Nanobody mutations against bacterial ribosomal protein bL21

A loop lysine, within reach of two of the nanobody's binding loops, was the most distinctive residue of this site on bL21, a protein of the large bacterial ribosomal subunit. A strand edge and a small hydrophobic patch lay nearby. All structures and binding changes described here came from computation, not measurement.

Target sequence: MLAVVDILGQQFKVTENTKYYVPKLKAEPETEVTFDKVLLVNDGKTTKIGSPVVSGVKVTAKVLEHIKDDKVIVFKKKRRISYRKTHGHRQHLTRIEVLKIG

Starting nanobody: QVQLVESGGGSVQAGGSLRLSCAASGYTSSLDAMGWFRQAPGKEREGVAALEIEYGITYYADSVKGRFTVSLDNAKNTVYLQMNSLKPEDTALYYCAAALDPKDYLLKEEYYNYWGQGTQVTVSA

Computed backbone of the complex, before any changes:
């Protein structure tokens, strides 16, 4: 079973028992979270498309870890002499495992 | 400037169900999250379930996952906690809470600005 879910304003194509990086969620590791903005569901036979969401369908996931990307993204040009090496494009992500769709 | 009033508490046998309600009034348009907390006798207050209002994301403590569901009725500014398959260890004073700008974790009470008075839930064996 496959779904397209809106998580914090971004869309993710997800299947059960699969792990994803999503924008930071406000939960400790091992917390169960549920997303109710499911835009599309395909059960292998039919596709249900939401208007704007598919009613009665949720995506349940477990928070696995939070990742802070504190590595400097080096943007080098021949004429660039210095660049601030702090977190200008820092991304706070959460790794989730999708447990159930539906 | 936000007032929270809980209702729906009571006594029930193990395996039973209850539905708690929390009506919010006042300046509710500034709220980003609402949550349910509980405190059993002799224990610290713990987060049970929470809802992030804008994105419709709900969060559940491990002890209640699969049994409790939090939901919001935007038209009534009311959050609900549906509690199914209740166990004696769910006995506690249940509090509704609301947050303007929760920082890190929605099941941590330190980020909640407004609190209700609590409603008692008692689950007998």
């Amino acid at each position: 079973m496959l779904a397209v879910v809106d998580i914090l304003g971004q869309q993710f194509k997800v299947t059960e028992n699969t792990k994803y990086y999503v924008p930071k969620l406000k939960a400790e590791p091992e917390t169960e979270v549920t997303f109710d903005k499911v835009l599309l569901v395909n059960d292998g036979k039919t596709t249900k498309i939401g208007s704007p969401v598919v009613s009665g369908v949720k995506v349940t996931a477990k928070v696995l870890e939070h990742i802070k990307d504190d590595k400097v993204i080096v943007f080098k040009k021949k004429r660039r002499i210095s660049y601030r090496k702090t977190h200008g494009h820092r991304q706070h992500l959460t790794r989730i495992e999708v447990l159930k769709i539906g | 400037q936000v007032q929270l009033v809980e209702s729906g508490g009571g006594s029930v046998q193990a395996g039973g169900s209850l539905r708690l309600s929390c009506a919010a009034s006042g300046y509710t348009s500034s709220l980003d999250a609402m949550g349910w907390f509980r405190q059993a006798p002799g224990k610290e207050r713990e987060g049970v379930a929470a809802l992030e209002i804008e994105y419709g994301i709900t969060y559940y403590a491990d002890s209640v996952k699969g049994r409790f569901t939090v939901s919001l009725d935007n038209a009534k500014n009311t959050v609900y906690l549906q509690m199914n398959s209740l166990k004696p260890e769910d006995t506690a004073l249940y509090y509704c809470a609301a947050a303007l700008d929760p920082k890190d974790y929605l099941l941590k009470e330190e980020y909640y600005n407004y609190w209700g008075q609590g409603t008692q839930v008692t689950v007998s064996a």

Numbering runs sequentially along each chain and follows no antibody scheme. In the starting model, the nanobody's CDR2 and adjoining framework lay along target residues E32 to K37 and touched target L8. CDR3 covered the target loop from K24 to E28, which includes that lysine, K26. Each variant was made from, and compared with, the best design so far, called the current lead.

1. For I57→L, predicted binding to the target was far lower. In CDR2, I57 had rested against the target's hydrophobic L8 and F35, whereas the leucine variant could not be placed on the target with confidence. The two side chains are the same size but branch at different carbons, so the patch probably selected for shape as well as hydrophobicity. I57 stayed.

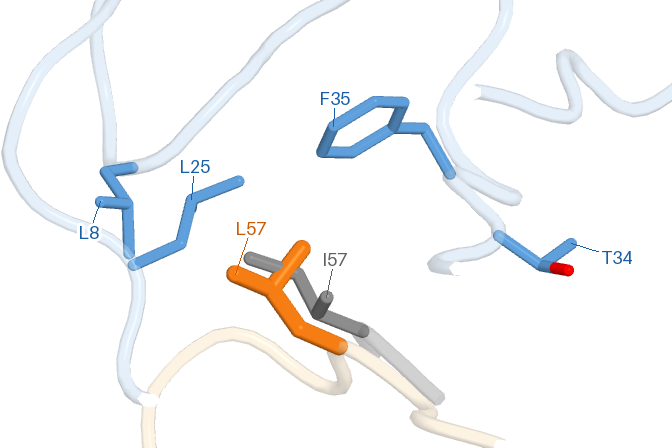
I57→L beside target L8, L25, T34 and F35, with the old side chain in gray, the new one in orange and target residues in blue. Throughout, dashed lines are the polar contacts of just the one model drawn; only those that persist from model to model count as bonds in the text.

2. With L106→Y, predicted binding was on par with the current lead. Both residues at this CDR3 position made a backbone-to-backbone hydrogen bond with target K26 and lay against that lysine. Elsewhere, the nanobody's E54, Y59 and D104 lost contacts with target K37, K26 and K24 respectively. A main-chain bond can survive a change of side chain, which may explain the tolerance. The mutation was not kept.

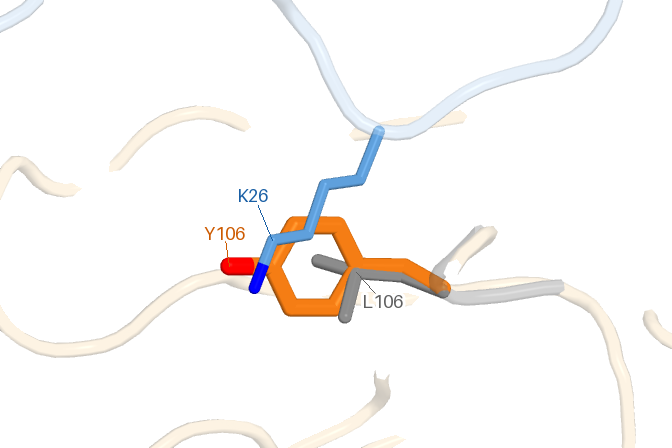
L106→Y with target K26.

3. Y105→G was predicted to weaken binding sharply. This CDR3 tyrosine had spread across target K26, A27, E28 and H66, and with glycine no reliable complex emerged. Glycine removes the entire side chain and makes the backbone more flexible, so the loop probably lost both contact surface and some of its shape. Y105 stayed.

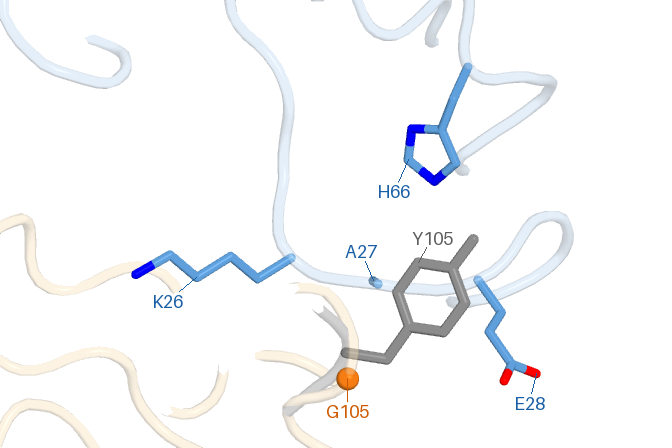
Y105→G with target K26, A27, E28 and H66.

4. The forecast for Y55→E together with L106→Y was much worse binding. Y55 in CDR2 had leaned on target L8, and L106 had held target K26, but the double mutant had no dependable bound position. Since L106→Y alone had made little difference, Y55→E was the likelier cause. A charged carboxylate would be a poor substitute for an aromatic ring against leucine. Neither mutation was kept.

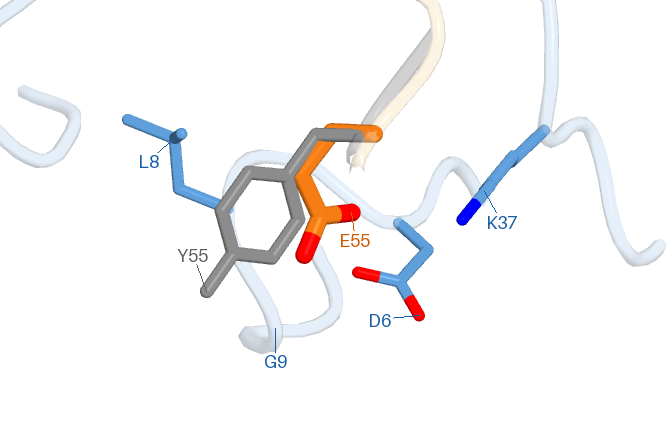
Y55→E, overlaid on the earlier design's pose, with target D6, L8, G9 and K37.

5. L106→I brought a predicted gain in binding. Isoleucine retained leucine's backbone hydrogen bond and packing with target K26, while the contacts around it shifted. The nanobody's D32 gained a salt bridge to K26, E52 packed against it and Y59 hydrogen-bonded to its backbone. Meanwhile P102 lost its hydrogen bond to K26, and D104 its salt bridge to target K24. Branching close to the backbone may have settled CDR3 into a better fit around the lysine. This variant became the current lead.

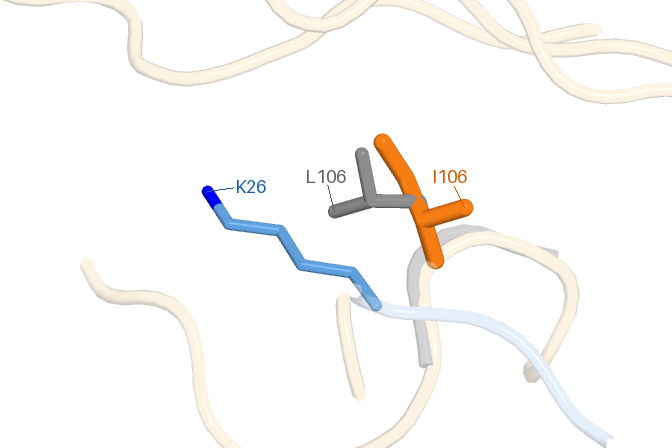
L106→I with target K26.

6. For T58→L, modelled binding fell steeply. T58 in CDR2 had paired backbone to backbone with T34 on the target strand. Leucine preserved that bond and even added packing against T34, although the nanobody's E52 no longer packed on target K26. The extra contact brought no net benefit, perhaps because a bulky side chain without a hydroxyl sat badly at this strand edge. The mutation was dropped.

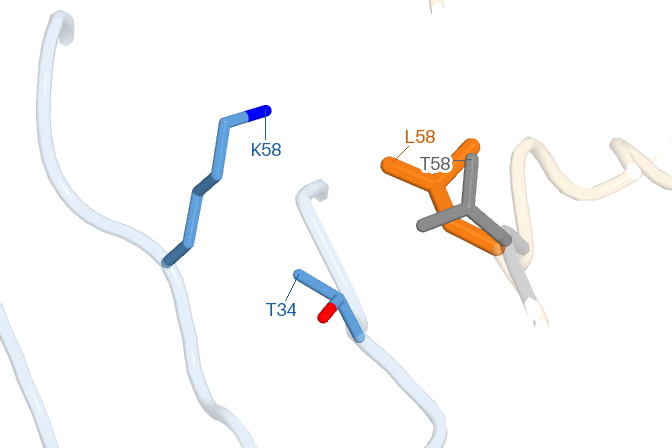
T58→L with target T34 and K58.

7. With G56→S and K108→R, the nanobody was predicted to bind more tightly than the current lead. G56 in CDR2 had only grazed target T34 and D36, whereas serine packed against target K37. In CDR3, arginine continued lysine's salt bridge with target E28. The nanobody's E52 took over from D32 as the salt-bridge partner of target K26, and Y105 lost contact with target K26 and H66. This comparison alone could not divide the credit between the mutations. Both were carried forward in the new lead.

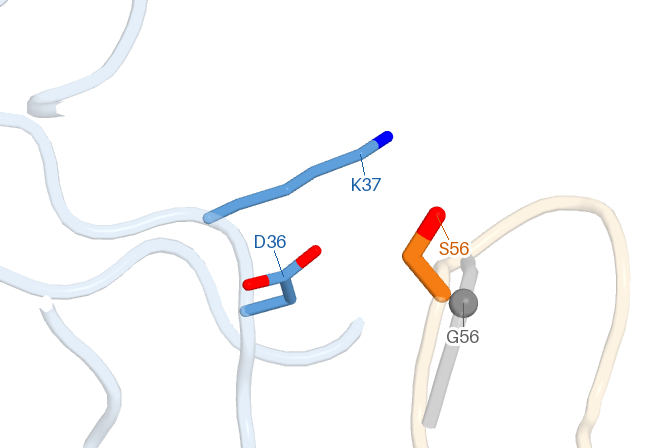
G56→S with target D36 and K37.

8. L107→F was predicted to weaken binding. This CDR3 position made only glancing contact with target T31, as either leucine or phenylalanine. However, the neighbouring R108 lost its salt bridge with target E28. The larger ring may have disturbed the loop enough to displace the arginine while adding no useful contact of its own. L107 stayed.

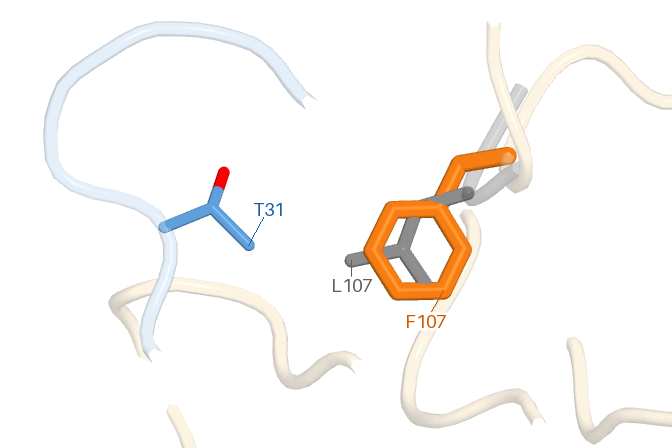
L107→F with target T31.

9. The outlook for L107→T was much worse binding. Threonine gave up even the faint contact with target T31 and had no consistent partner on the target. The nanobody also lost E52's packing on target K26 and Y59's hydrogen bond to that residue's backbone. With both a larger and a smaller replacement disrupting other residues' contacts, L107 probably helped to position the binding loops. It was retained again.

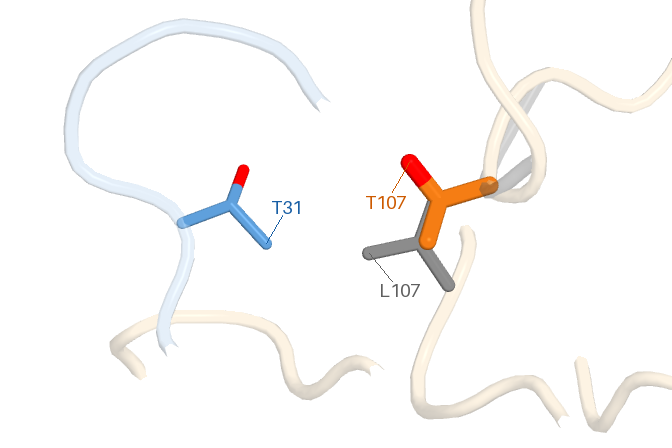
L107→T with target T31.

10. Y55→R with Y59→H produced a large predicted loss of binding. In CDR2, Y55 had covered target L8, while Y59 had hydrogen-bonded to the backbone of target K26 and packed on K26, A27, T31 and V33. The variant gave no trustworthy bound structure. Arginine would bring charge to a hydrophobic contact, and histidine lacks tyrosine's reach and hydroxyl, so either could have been responsible. Both were discarded.

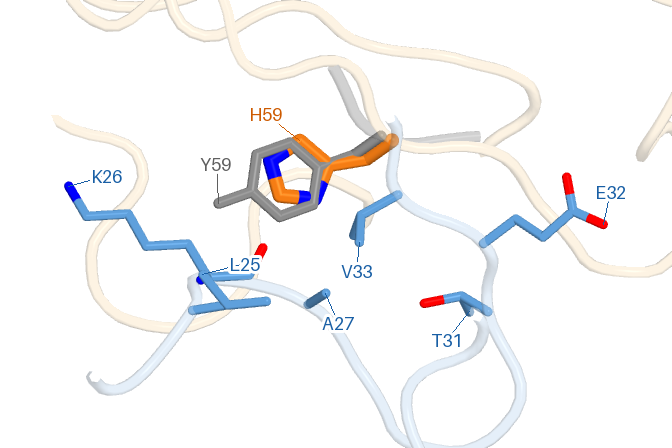
Y59→H with target L25, K26, A27, T31, E32 and V33.

11. For Y105→R, predicted binding held steady. Tyrosine had packed on target A27 and E28. Arginine kept the E28 packing and added a salt bridge there, but lost A27 and brought its positive charge near target K24. The nanobody's D32 also regained its salt bridge to target K26, and Y111 packed on and hydrogen-bonded to that lysine. Gains and costs may have cancelled. Set beside the glycine variant, this suggested that the position needed a substantial side chain, though not necessarily a ring. The lead kept Y105.

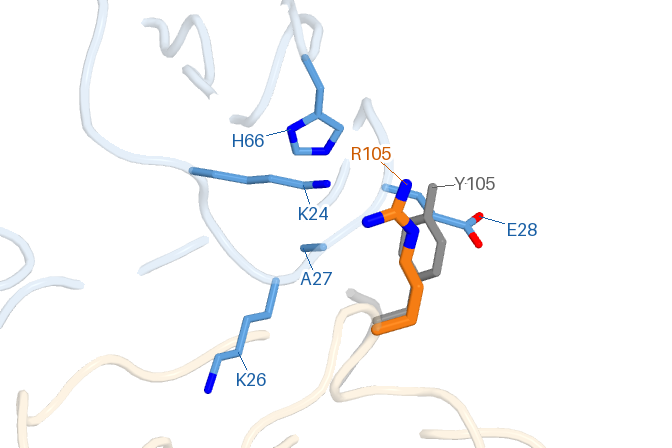
Y105→R with target K24, K26, A27, E28 and H66.

12. With I57→W and P102→Q, predicted binding was far looser than for the current lead. I57 had fitted against target L8 and F35, and P102 in CDR3 against target K26. After the changes, the position of the nanobody on the target was uncertain. Tryptophan may have overfilled a patch that had not accepted even leucine, and removing proline may have relaxed CDR3, but the two effects could not be separated. Neither mutation was kept.

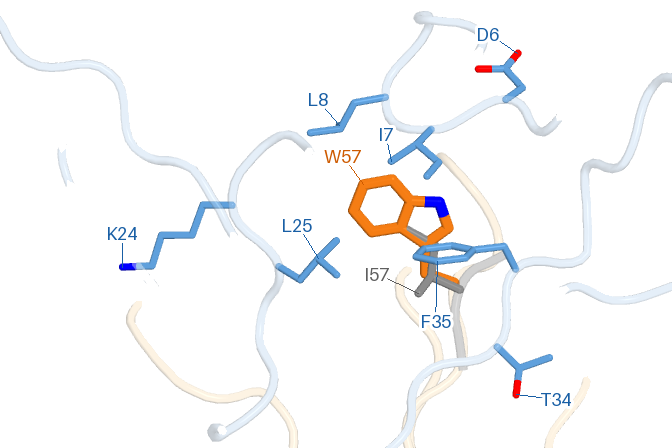
I57→W with target D6, I7, L8, K24, L25, T34 and F35.

13. Y55→M was predicted to weaken binding greatly. Methionine still lay against target L8, as tyrosine had, so the contacts did not explain the drop. Together with the glutamate and arginine variants, the result hinted that tyrosine's broad, rigid ring or its hydroxyl supplied something that a flexible chain could not. Y55 stayed.

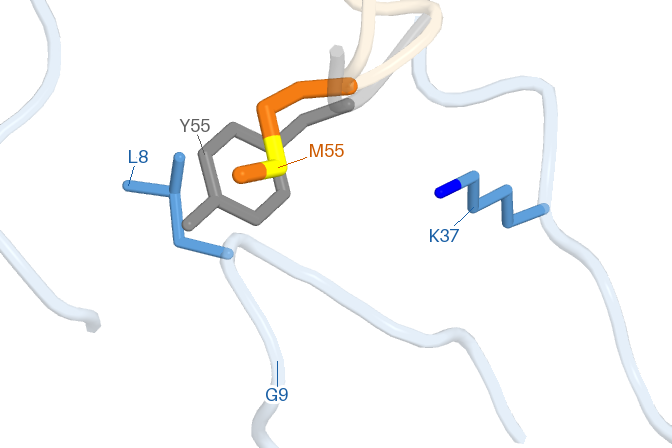
Y55→M with target L8, G9 and K37.

14. The prediction for Y105→S plus I106→P was much worse binding. Y105 had covered target A27 and E28, and I106 had packed on target K26 and paired with its backbone. No convincing complex was obtained for the variant. Serine offers little packing surface, while proline restricts the main chain and has no amide hydrogen to donate. Either could have undone this part of CDR3, and both were discarded.

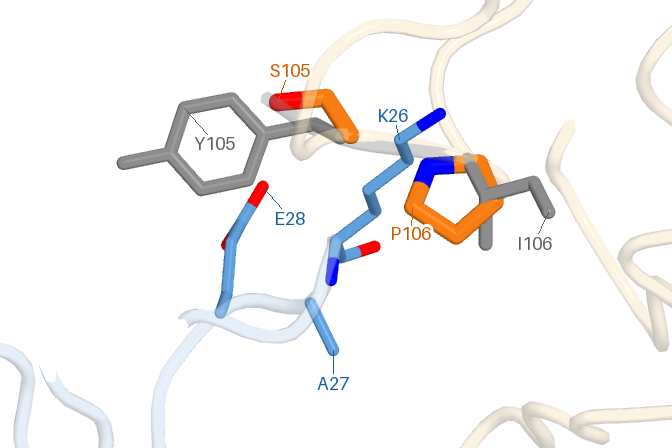
Y105→S and I106→P, overlaid on the earlier design's pose, with target K26, A27 and E28.

15. R108→K made no real difference to predicted binding. The restored lysine formed a salt bridge with target E28 just as arginine had, so either positive side chain appeared to serve. Because this reversal left G56→S in place, it also pointed to the serine as the main source of the gain in variant 7. The lead kept R108.

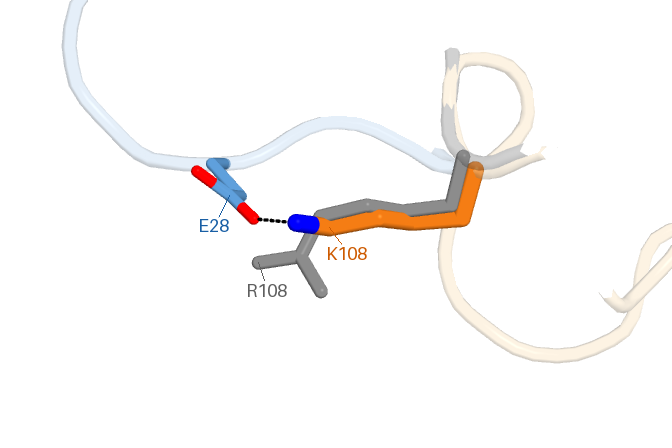
R108→K with target E28.

16. For T58→S, predicted binding was higher. Serine preserved the backbone pairing with target T34, although it lost an additional hydrogen bond that threonine had made to the T34 backbone. The contacts therefore did not account for the gain. Since leucine had fared badly here, a smaller side chain may simply have let the two strands sit together more comfortably. This variant became the current lead.

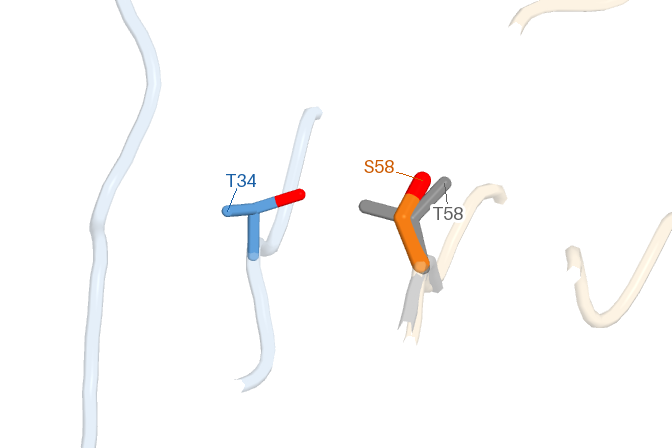
T58→S with target T34.

17. With E54→K, predicted binding was level with the current lead. This CDR2 residue hydrogen-bonded to target K37 through its own backbone, and lysine did the same. Reversing the charge probably mattered little because the side chain was not what made the contact. The mutation was not kept.

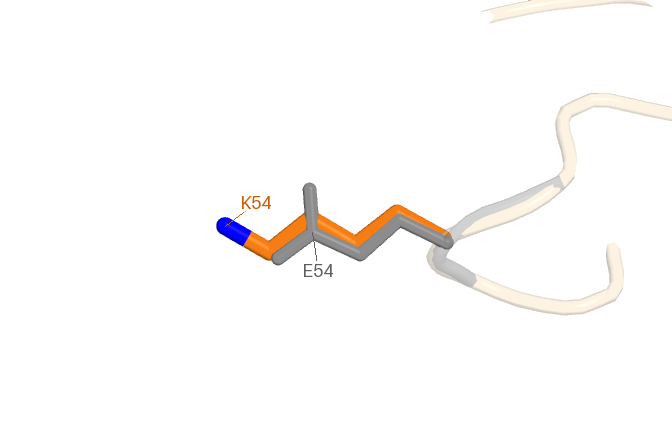
E54→K, with no target residue near enough to be drawn.

The best design overall was variant 16, which carried G56→S, T58→S, L106→I and K108→R. Its interface was modelled with confidence, and its predicted binding was far better than that of the starting nanobody.

Final nanobody: QVQLVESGGGSVQAGGSLRLSCAASGYTSSLDAMGWFRQAPGKEREGVAALEIEYSISYYADSVKGRFTVSLDNAKNTVYLQMNSLKPEDTALYYCAAALDPKDYILREEYYNYWGQGTQVTVSA

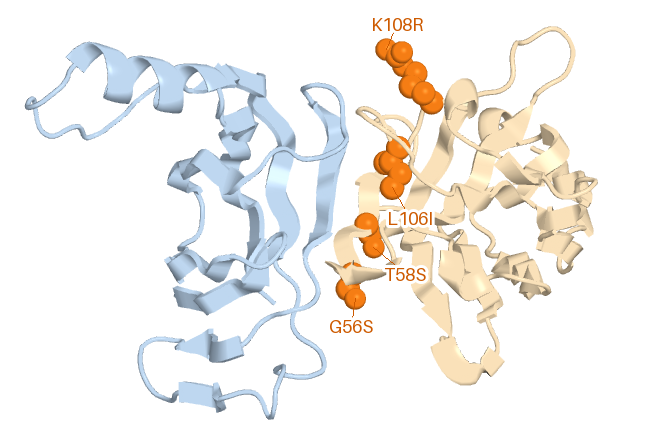
The whole final complex, with the target in pale blue, the nanobody in pale orange and the side chains that differ from the start as orange spheres.

The predictions favored a binder that surrounded target K26. In the final model, the nanobody's E52 supplied a counter-charge, Y59 and P102 packed against the lysine, and Y59 and I106 hydrogen-bonded to its backbone. Isoleucine did better at 106 than leucine, which tyrosine had only matched. On either side, the nanobody's D104 paired with target K24, while target E28 was well served by a large side chain at 105 and either lysine or arginine at 108.

Along the target strand, the models favored backbone pairing, with the nanobody's S56, S58 and Y60 bonded to target D36, T34 and E32. Serine was preferred at both 56 and 58, whereas 54 accepted either charge. The hydrophobic patch was more selective, favoring the nanobody's Y55 against target L8, and I57 against target L8 and F35.

The predictions argued against replacing the nanobody's Y55 or I57, even with other hydrophobic residues, against adding bulk at 58 and against stripping the side chain from 105. They also favored leaving L107 alone despite its slight contact with the target. Changes to Y59 and P102, and proline at 106, appeared only in poorly performing double mutants, so the case against each was less certain.